User: What surface does this 63-residue minibinder cover on its target, a DUF3757 domain-containing protein from Pseudomonas?

Target: MQKTLAASLAILTLALMGHAYGQDPVTIATCPAKDTITQEQMSDGGYSYKASGPAGGTWTGENEAATADYLQAVTFTSATYKDSTKAVICDYEGSGDAGIRLVLKAFQNWQAAQGTDWNGSSCENSVVNQCAFAYSTLAPAQ

Starting binder: PTQREYNDRFAARRAGVPTEELEAMLAHDEEKLRRGRRRKYGYYRQEAQRARVELRRRAAAAQ

In silico complex, binder last:
């Protein structure tokens, strides 16, 4: 009976160590690739932009000064994490005044993905995968 | 459209944005401008100005 209790304690110890390894998995995400962004002309001029985001979220943004050709003219240039809103900001820049910004907020437990160009909360790269990040969940929209 | 008509439309589109979101957008745009990579790039300057105008309006209204 004593030897079976020792085996039970070892199982419990392994379960605790397994629990530390078995914490909820993080999800890897990126800013949307440019060719997944859709645009819609706004009633007062300019364009709104959206793309499907992780966890059923939506990347959104607007540029009141945009023309229809801005979306084709821009390239991804940076991602930024803002802890105050728990948002990721995706910037796409072209020549002149061409610019698009998409935002998705409420990323819980955001971290830079390993092997990326993140420097703290800022990532400057033309390739969205080089600005990949991890998060645990996307909080419900309010 | 005239400059006044642009300013009025841009201000109206910011009126419904939560204050903390405007503050985050402004800080982001100011950081982009501070880095100097797009000092003449009107996009970040315009976005920062739009956020500043609305935030100042809210601060004045809270007095």

Expert: Its three helices lie across a set of strands and their adjoining loops. There the target presents the acidic D44, E64, D91, E93 and E124, the basic R101 and K105, and the hydrophobic I89. Every structure and binding outcome here is computed, not measured. Each candidate is compared with the parent sequence, meaning the best design so far.

User: The first candidate combines R14L, H28Y and R37Y. Binder R14 and R37 form salt bridges with target E64 and E124 respectively, while H28 rests on target T80, K82 and I89 and hydrogen-bonds to D91. Is it a poorer binder than the parent sequence?

Expert: Yes, it is predicted to be far poorer, with no reliable bound arrangement. Losing the salt bridges and enlarging the histidine could both hurt, but the effects cannot be separated here.

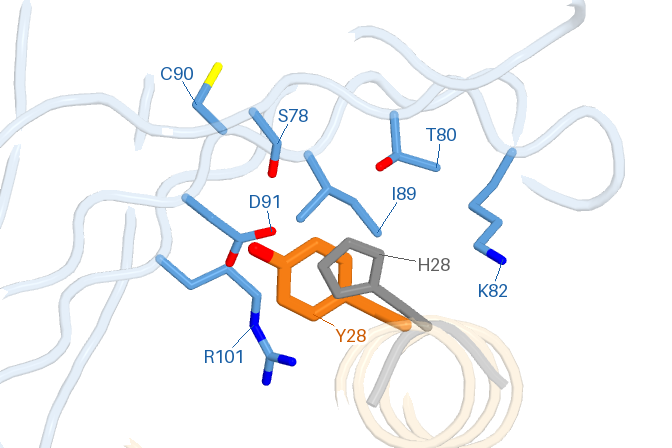
H28Y laid onto the parent's pose, with the old side chain gray, the new one orange, and target residues including T80, K82, I89 and D91 blue. Only one of the repeated predictions is pictured each time, with dashes for its possible hydrogen bonds; the text counts only contacts that most of the models share.

User: Binder R13 lies against target M42 and E64 and pairs with D44, while binder E20 touches target T85. Would R13E with E20G be expected to raise or lower binding?

Expert: Lower it sharply, most likely. No dependable pose emerges. Glutamate may be repelled by the target's acidic patch, and glycine may loosen the binder's second helix.

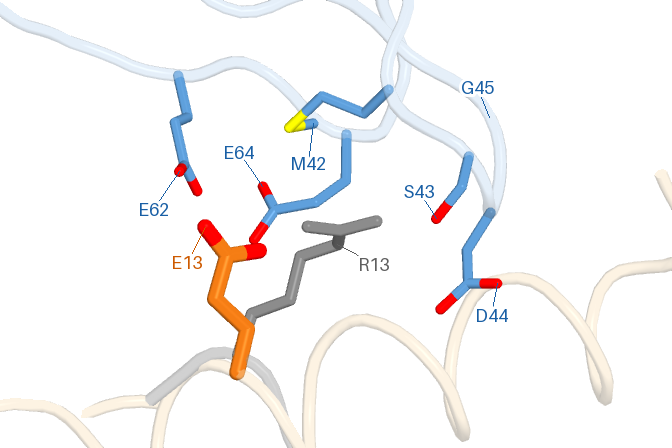
R13E overlaid on the parent's pose near target M42, D44 and E64.

User: Is R13Y alone, which gives up that salt bridge to target D44, better, worse or the same for binding?

Expert: Much worse in the prediction, which cannot place the binder with confidence. A large neutral ring apparently cannot stand in for arginine, suggesting that positive charge matters here.

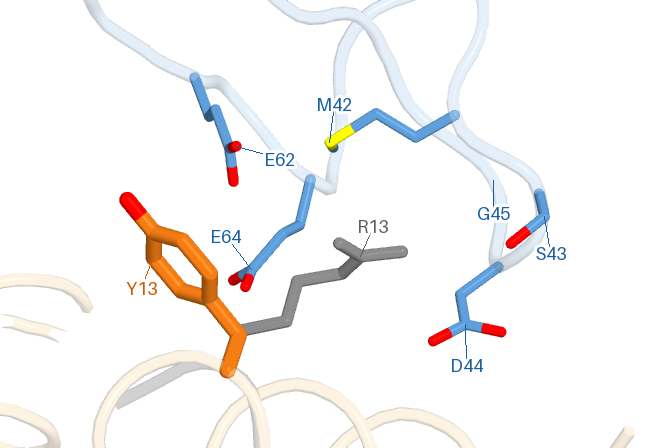
R13Y beside target M42, D44, E62 and E64.

User: R14L removes the salt bridge to target E64, and R38S changes a loop residue with no lasting target contact. Is a candidate with both a poorer binder?

Expert: Yes, far poorer as modelled, and its position is uncertain. Both candidates carrying R14L fare badly, which casts suspicion on the lost charge pair, though neither isolates it.

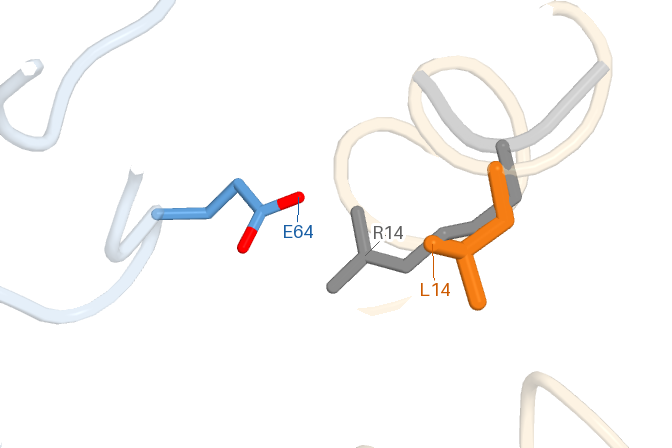
R14L placed on the parent's pose next to target E64.

User: Binder R9 touches target D44 and hydrogen-bonds to its backbone, F10 leans on target E64, and R37 pairs with target E124. Would R9K, F10V and R37A together raise or lower binding?

Expert: They are expected to lower it greatly. There is no trustworthy pose to inspect. All three side chains get shorter, so they may no longer reach their partners.

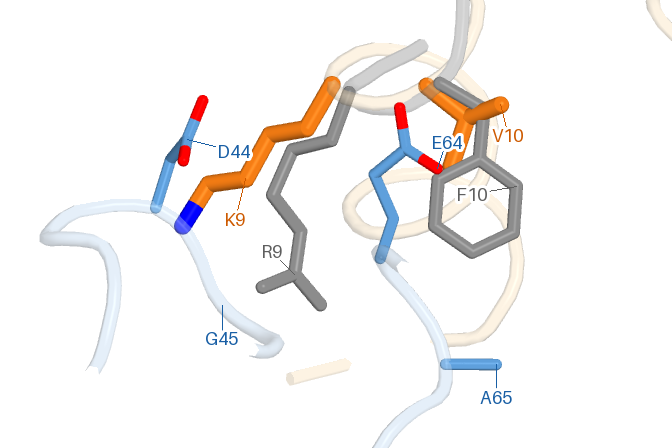
F10V and R9K with target D44, G45, E64 and A65.

User: Next come Y41S, Y44K and R50Y. Binder Y41 has no steady partner, Y44 lies on target D91 and E93 and hydrogen-bonds to the latter, and R50 pairs with target E64. Better, worse or the same?

Expert: Predicted binding is much worse, with no settled placement. Lysine might seem suited to the acids near position 44, but the ring's packing may matter more. The other swaps could also be responsible.

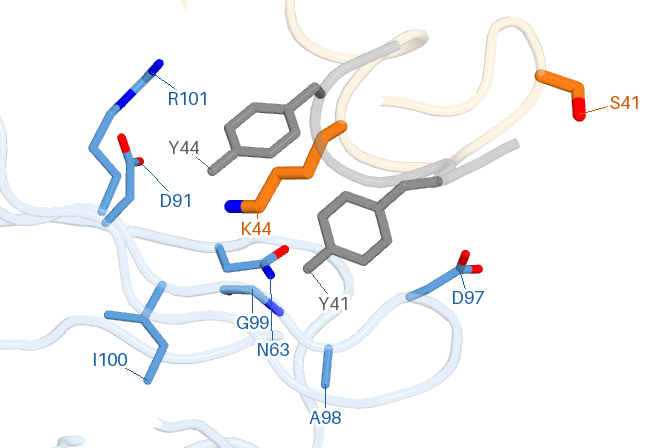
Y41S and Y44K superimposed on the parent's pose near target D91, D97 and R101.

User: Binder K40 sits in the loop before the third helix and makes no consistent target contact. Is K40V a poorer binder than the parent sequence?

Expert: No, it is predicted to be a better binder, and it becomes the parent sequence. V40 nestles against target E93 and G94. Binder R39 and Y43 gain backbone-to-backbone hydrogen bonds with target G96, and Y43 also meets target D97. The compact, branched valine probably seats the loop so that the two backbones can pair.

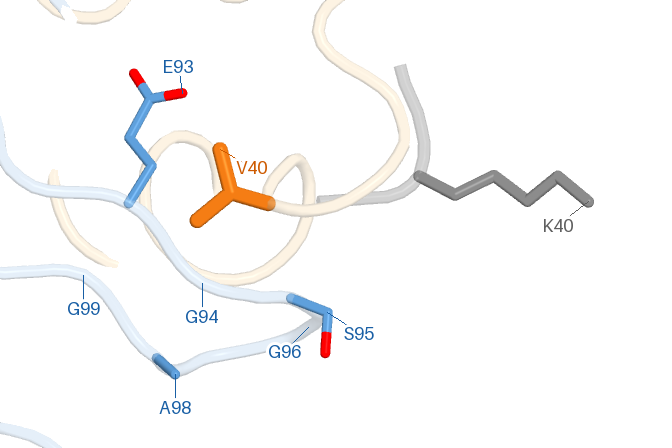
K40V near target E93, G94 and G96, with the old binder laid onto the new pose.

User: With V40 in place, binder R13 still touches target M42 and E64 and pairs with D44. Would R13Y now raise or lower binding?

Expert: Lower it steeply, according to the prediction, again without a credible pose. The improved loop does not seem to compensate for losing this arginine on the first helix.

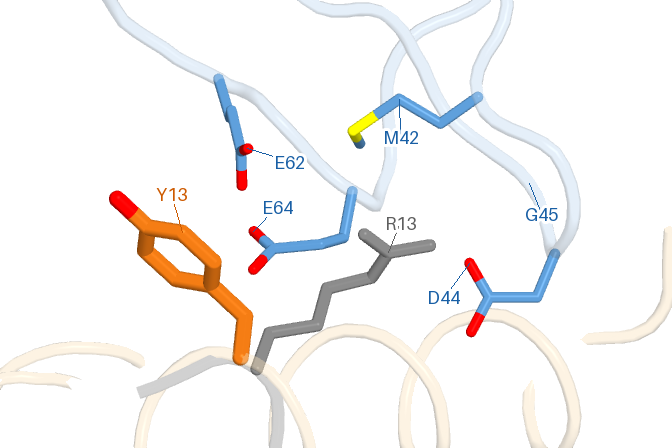
R13Y overlaid on the parent's pose beside target M42, D44 and E64.

User: What about H28Y alone? The histidine, on the second helix, contacts target T80, K82 and I89 and hydrogen-bonds to D91. Better, worse or the same?

Expert: Far worse, as computed, and the binder's placement becomes unreliable. Histidine's small polar ring plausibly fits this spot on the strands better than the bulkier tyrosine.

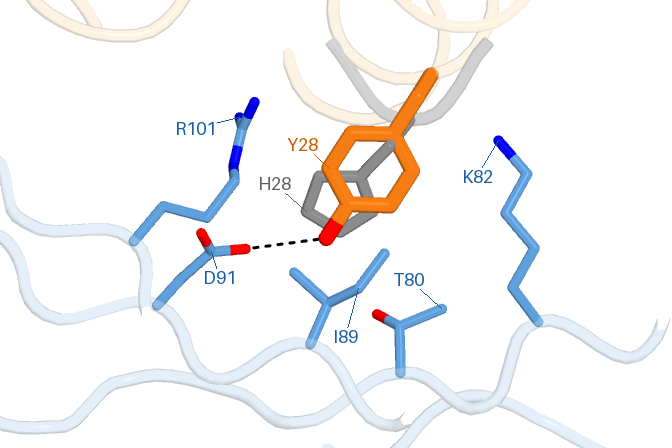
H28Y among target T80, K82, I89, D91 and R101.

User: Binder E20 touches target T85, and V40 sits against target E93 and G94. Is E20G with V40H a poorer binder?

Expert: Yes, it is predicted to be poorer. G20 only grazes target T85, and H40 hardly reaches target G96. The backbone bonds from binder R39 and Y43 to G96 disappear, as does a hydrogen bond from binder Y44 to target D91. That fits the idea that valine seats the loop, although E20G may contribute.

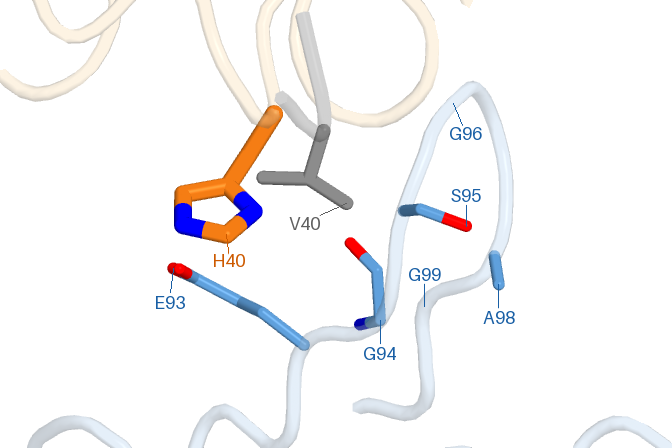
V40H alongside target E93, G94, S95 and G96.

User: In this parent sequence, binder R37 forms a salt bridge with target E93. Would R37H raise or lower binding?

Expert: Neither; predicted binding stays about the same, and the swap is not kept. H37 merely brushes target E93 and E124, so this loop salt bridge appears dispensable.

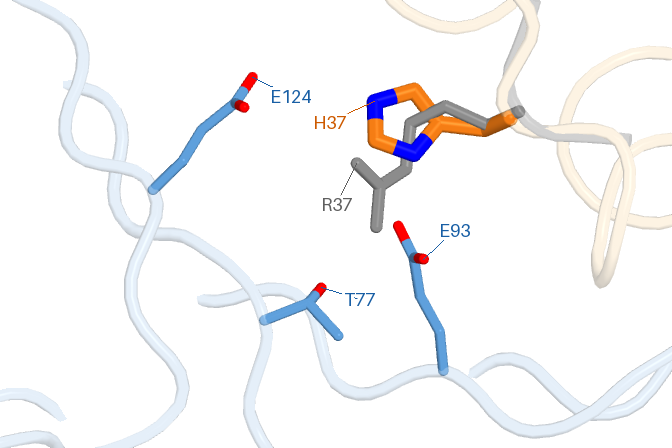
R37H with target T77, E93 and E124.

User: On the third helix, binder E47 pairs with target R101 but lies near the like-charged target E64, which pairs with binder R50. Is E47P with R50A better, worse or the same?

Expert: Better in the prediction, and both swaps carry forward. P47 has only a glancing contact with target R101, and A50 has no steady partner. Binder Y43 now packs against target D91 and hydrogen-bonds to it and to the I100 backbone, while leaving N63. Binder K32 loses a salt bridge, and Y44 a hydrogen bond, to D91. Relieved repulsion and a reseated Y43 may outweigh those losses, even though proline usually strains a helix. Neither swap can be credited alone.

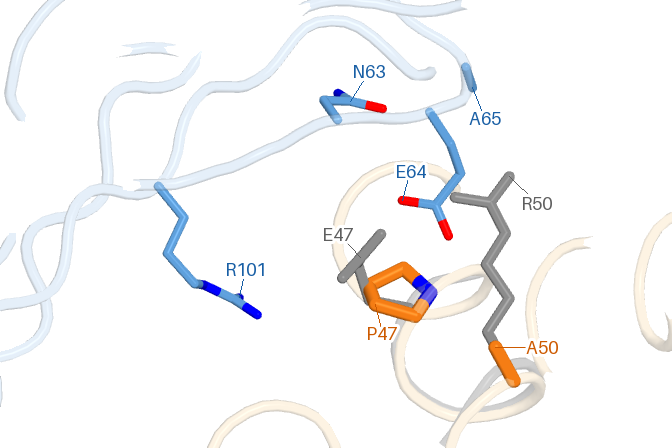
E47P and R50A near target N63, E64, A65 and R101.

User: Binder H28 keeps its contacts with target T80, K82, I89 and D91, while R37 now just skims target E93. Is H28Y with R37Y a poorer binder?

Expert: Yes, poorer as modelled. Y28 hydrogen-bonds to target T80 and D91 and lies against T80, I89 and R101, while Y37 finds no lasting partner. Binder R13 and K32 gain salt bridges to target E64 and D91, but binder E21 loses its packing against target K105. These contacts do not readily explain the decline.

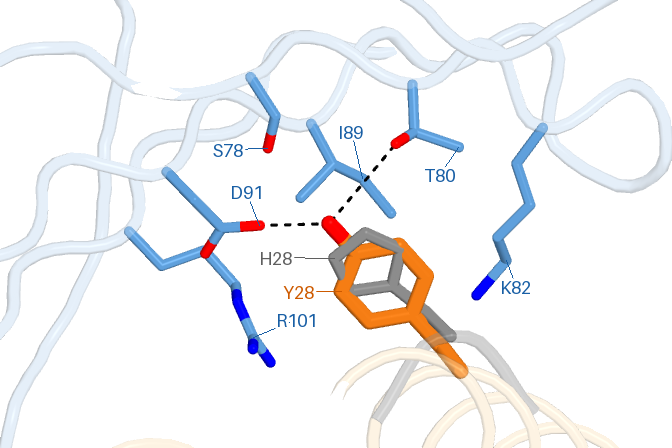
H28Y surrounded by target T80, K82, I89, D91 and R101.

User: Binder F10 rests on target E64, Y41 is in faint contact with target G96, and Q46 grazes target A65 and D97. Would F10S, Y41L and Q46K raise or lower binding?

Expert: They are expected to raise it, and all three join the parent sequence. K46 packs against target D97 and forms a salt bridge with it, while S10 and L41 keep their predecessors' contacts. Binder Y6 gains packing and a hydrogen bond with target E64, and binder P1 meets target A65, though R13 no longer packs against E64. The new charge pair is a plausible cause, but the smaller serine might also let the first helix settle differently.

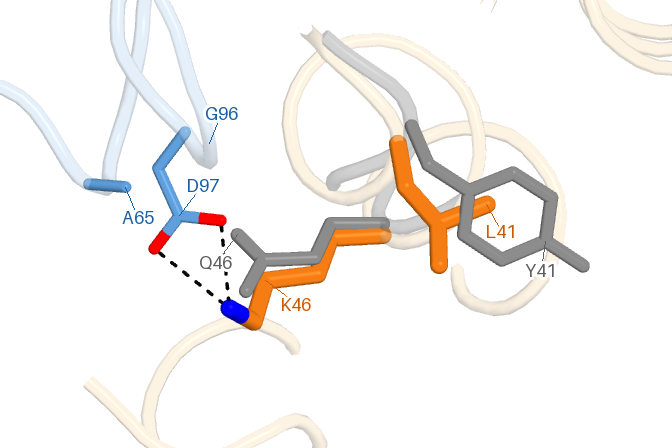
Q46K and Y41L beside target A65, G96 and D97.

User: Binder R9 now lies on target G45 and E64 and hydrogen-bonds to the E64 backbone, while L41 scarcely meets target G96. Is R9Y with L41S better, worse or the same?

Expert: Much worse, by prediction, with no convincing pose. Tyrosine may fail to reproduce arginine's backbone bond, though serine at 41 also appears in an earlier poorly ranked candidate.

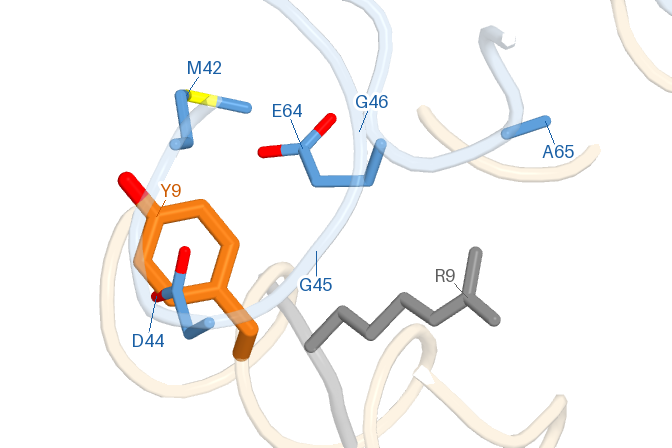
R9Y placed on the parent's pose near target D44, G45 and E64.

User: Binder M25, on the second helix, presses against target I89 and R101. Is M25K a poorer binder?

Expert: Yes, it is predicted to be far poorer, and no clear placement emerges. Lysine would put a positive charge beside a hydrophobic side chain and an arginine, a setting that probably suits neutral methionine much better.

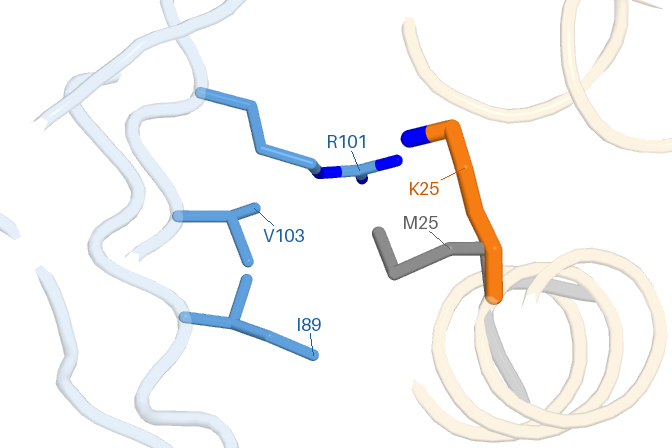
M25K superimposed on the parent's pose by target I89, R101 and V103.

User: Binder R13 now touches target E62 and pairs with E64, and V40 lies along target E93, G94 and S95. Would R13D with V40Y raise or lower binding?

Expert: A large drop is expected, and the pose is unresolved. Aspartate would face the target's acids, and tyrosine may crowd the loop. Either could account for it.

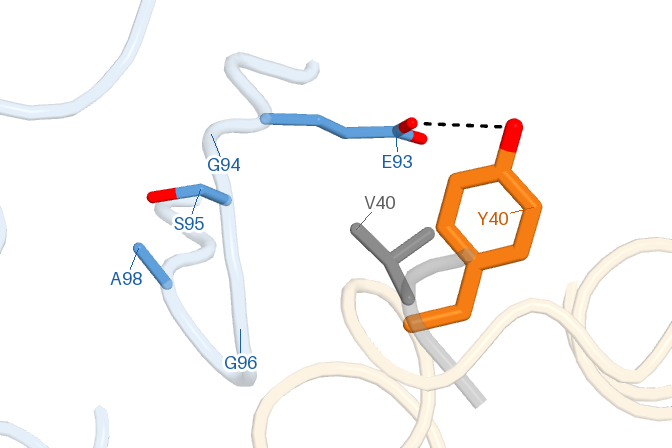
V40Y with target E93, G94, S95 and G96.

User: Which design comes out best overall?

Expert: The one carrying F10S, K40V, Y41L, Q46K, E47P and R50A. It is predicted to bind far better than the start, with a confidently modelled interface.

Final binder: PTQREYNDRSAARRAGVPTEELEAMLAHDEEKLRRGRRRVLGYYRKPAQAARVELRRRAAAAQ

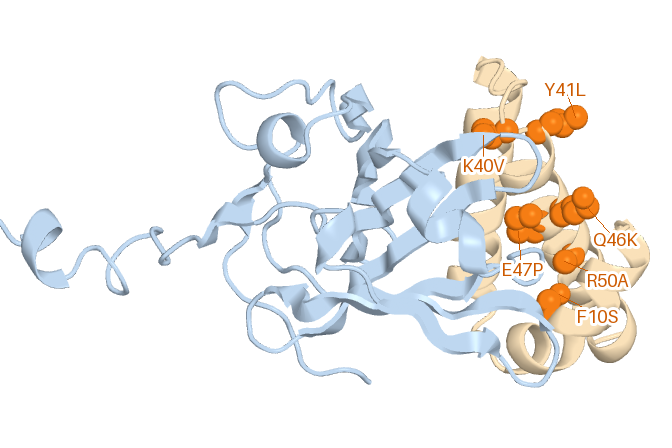
The whole final complex, with the target pale blue, the binder pale orange and side chains that differ from the start as orange spheres.

User: What does this target want from a binder?

Expert: On the first helix, the predictions favor arginine at 13, facing target E62 and E64. Binder Y6 and R9 add hydrogen bonds to E64. On the second helix, they favor a neutral, hydrophobic methionine at 25 against target I89 and R101, and a compact histidine at 28 bonding to target D91. Binder E21 and D29 pair with target K105 and R101, though neither is varied.

In the loop, the predictions favor a small branched valine at 40, which accompanies backbone pairing with target G96. On the third helix, binder tyrosines 43 and 44 supply packing and hydrogen bonds around target D91 and E93. Lysine at 46, facing target D97, and uncharged residues at 47 and 50 are favored too, but only as parts of combined swaps. Position 37 tolerates histidine.

The predictions argue against tyrosine at 13 or 28 and lysine at 25. Less directly, they also disfavor acids at 13, rings at 40, and replacing binder R9, R14 or Y44.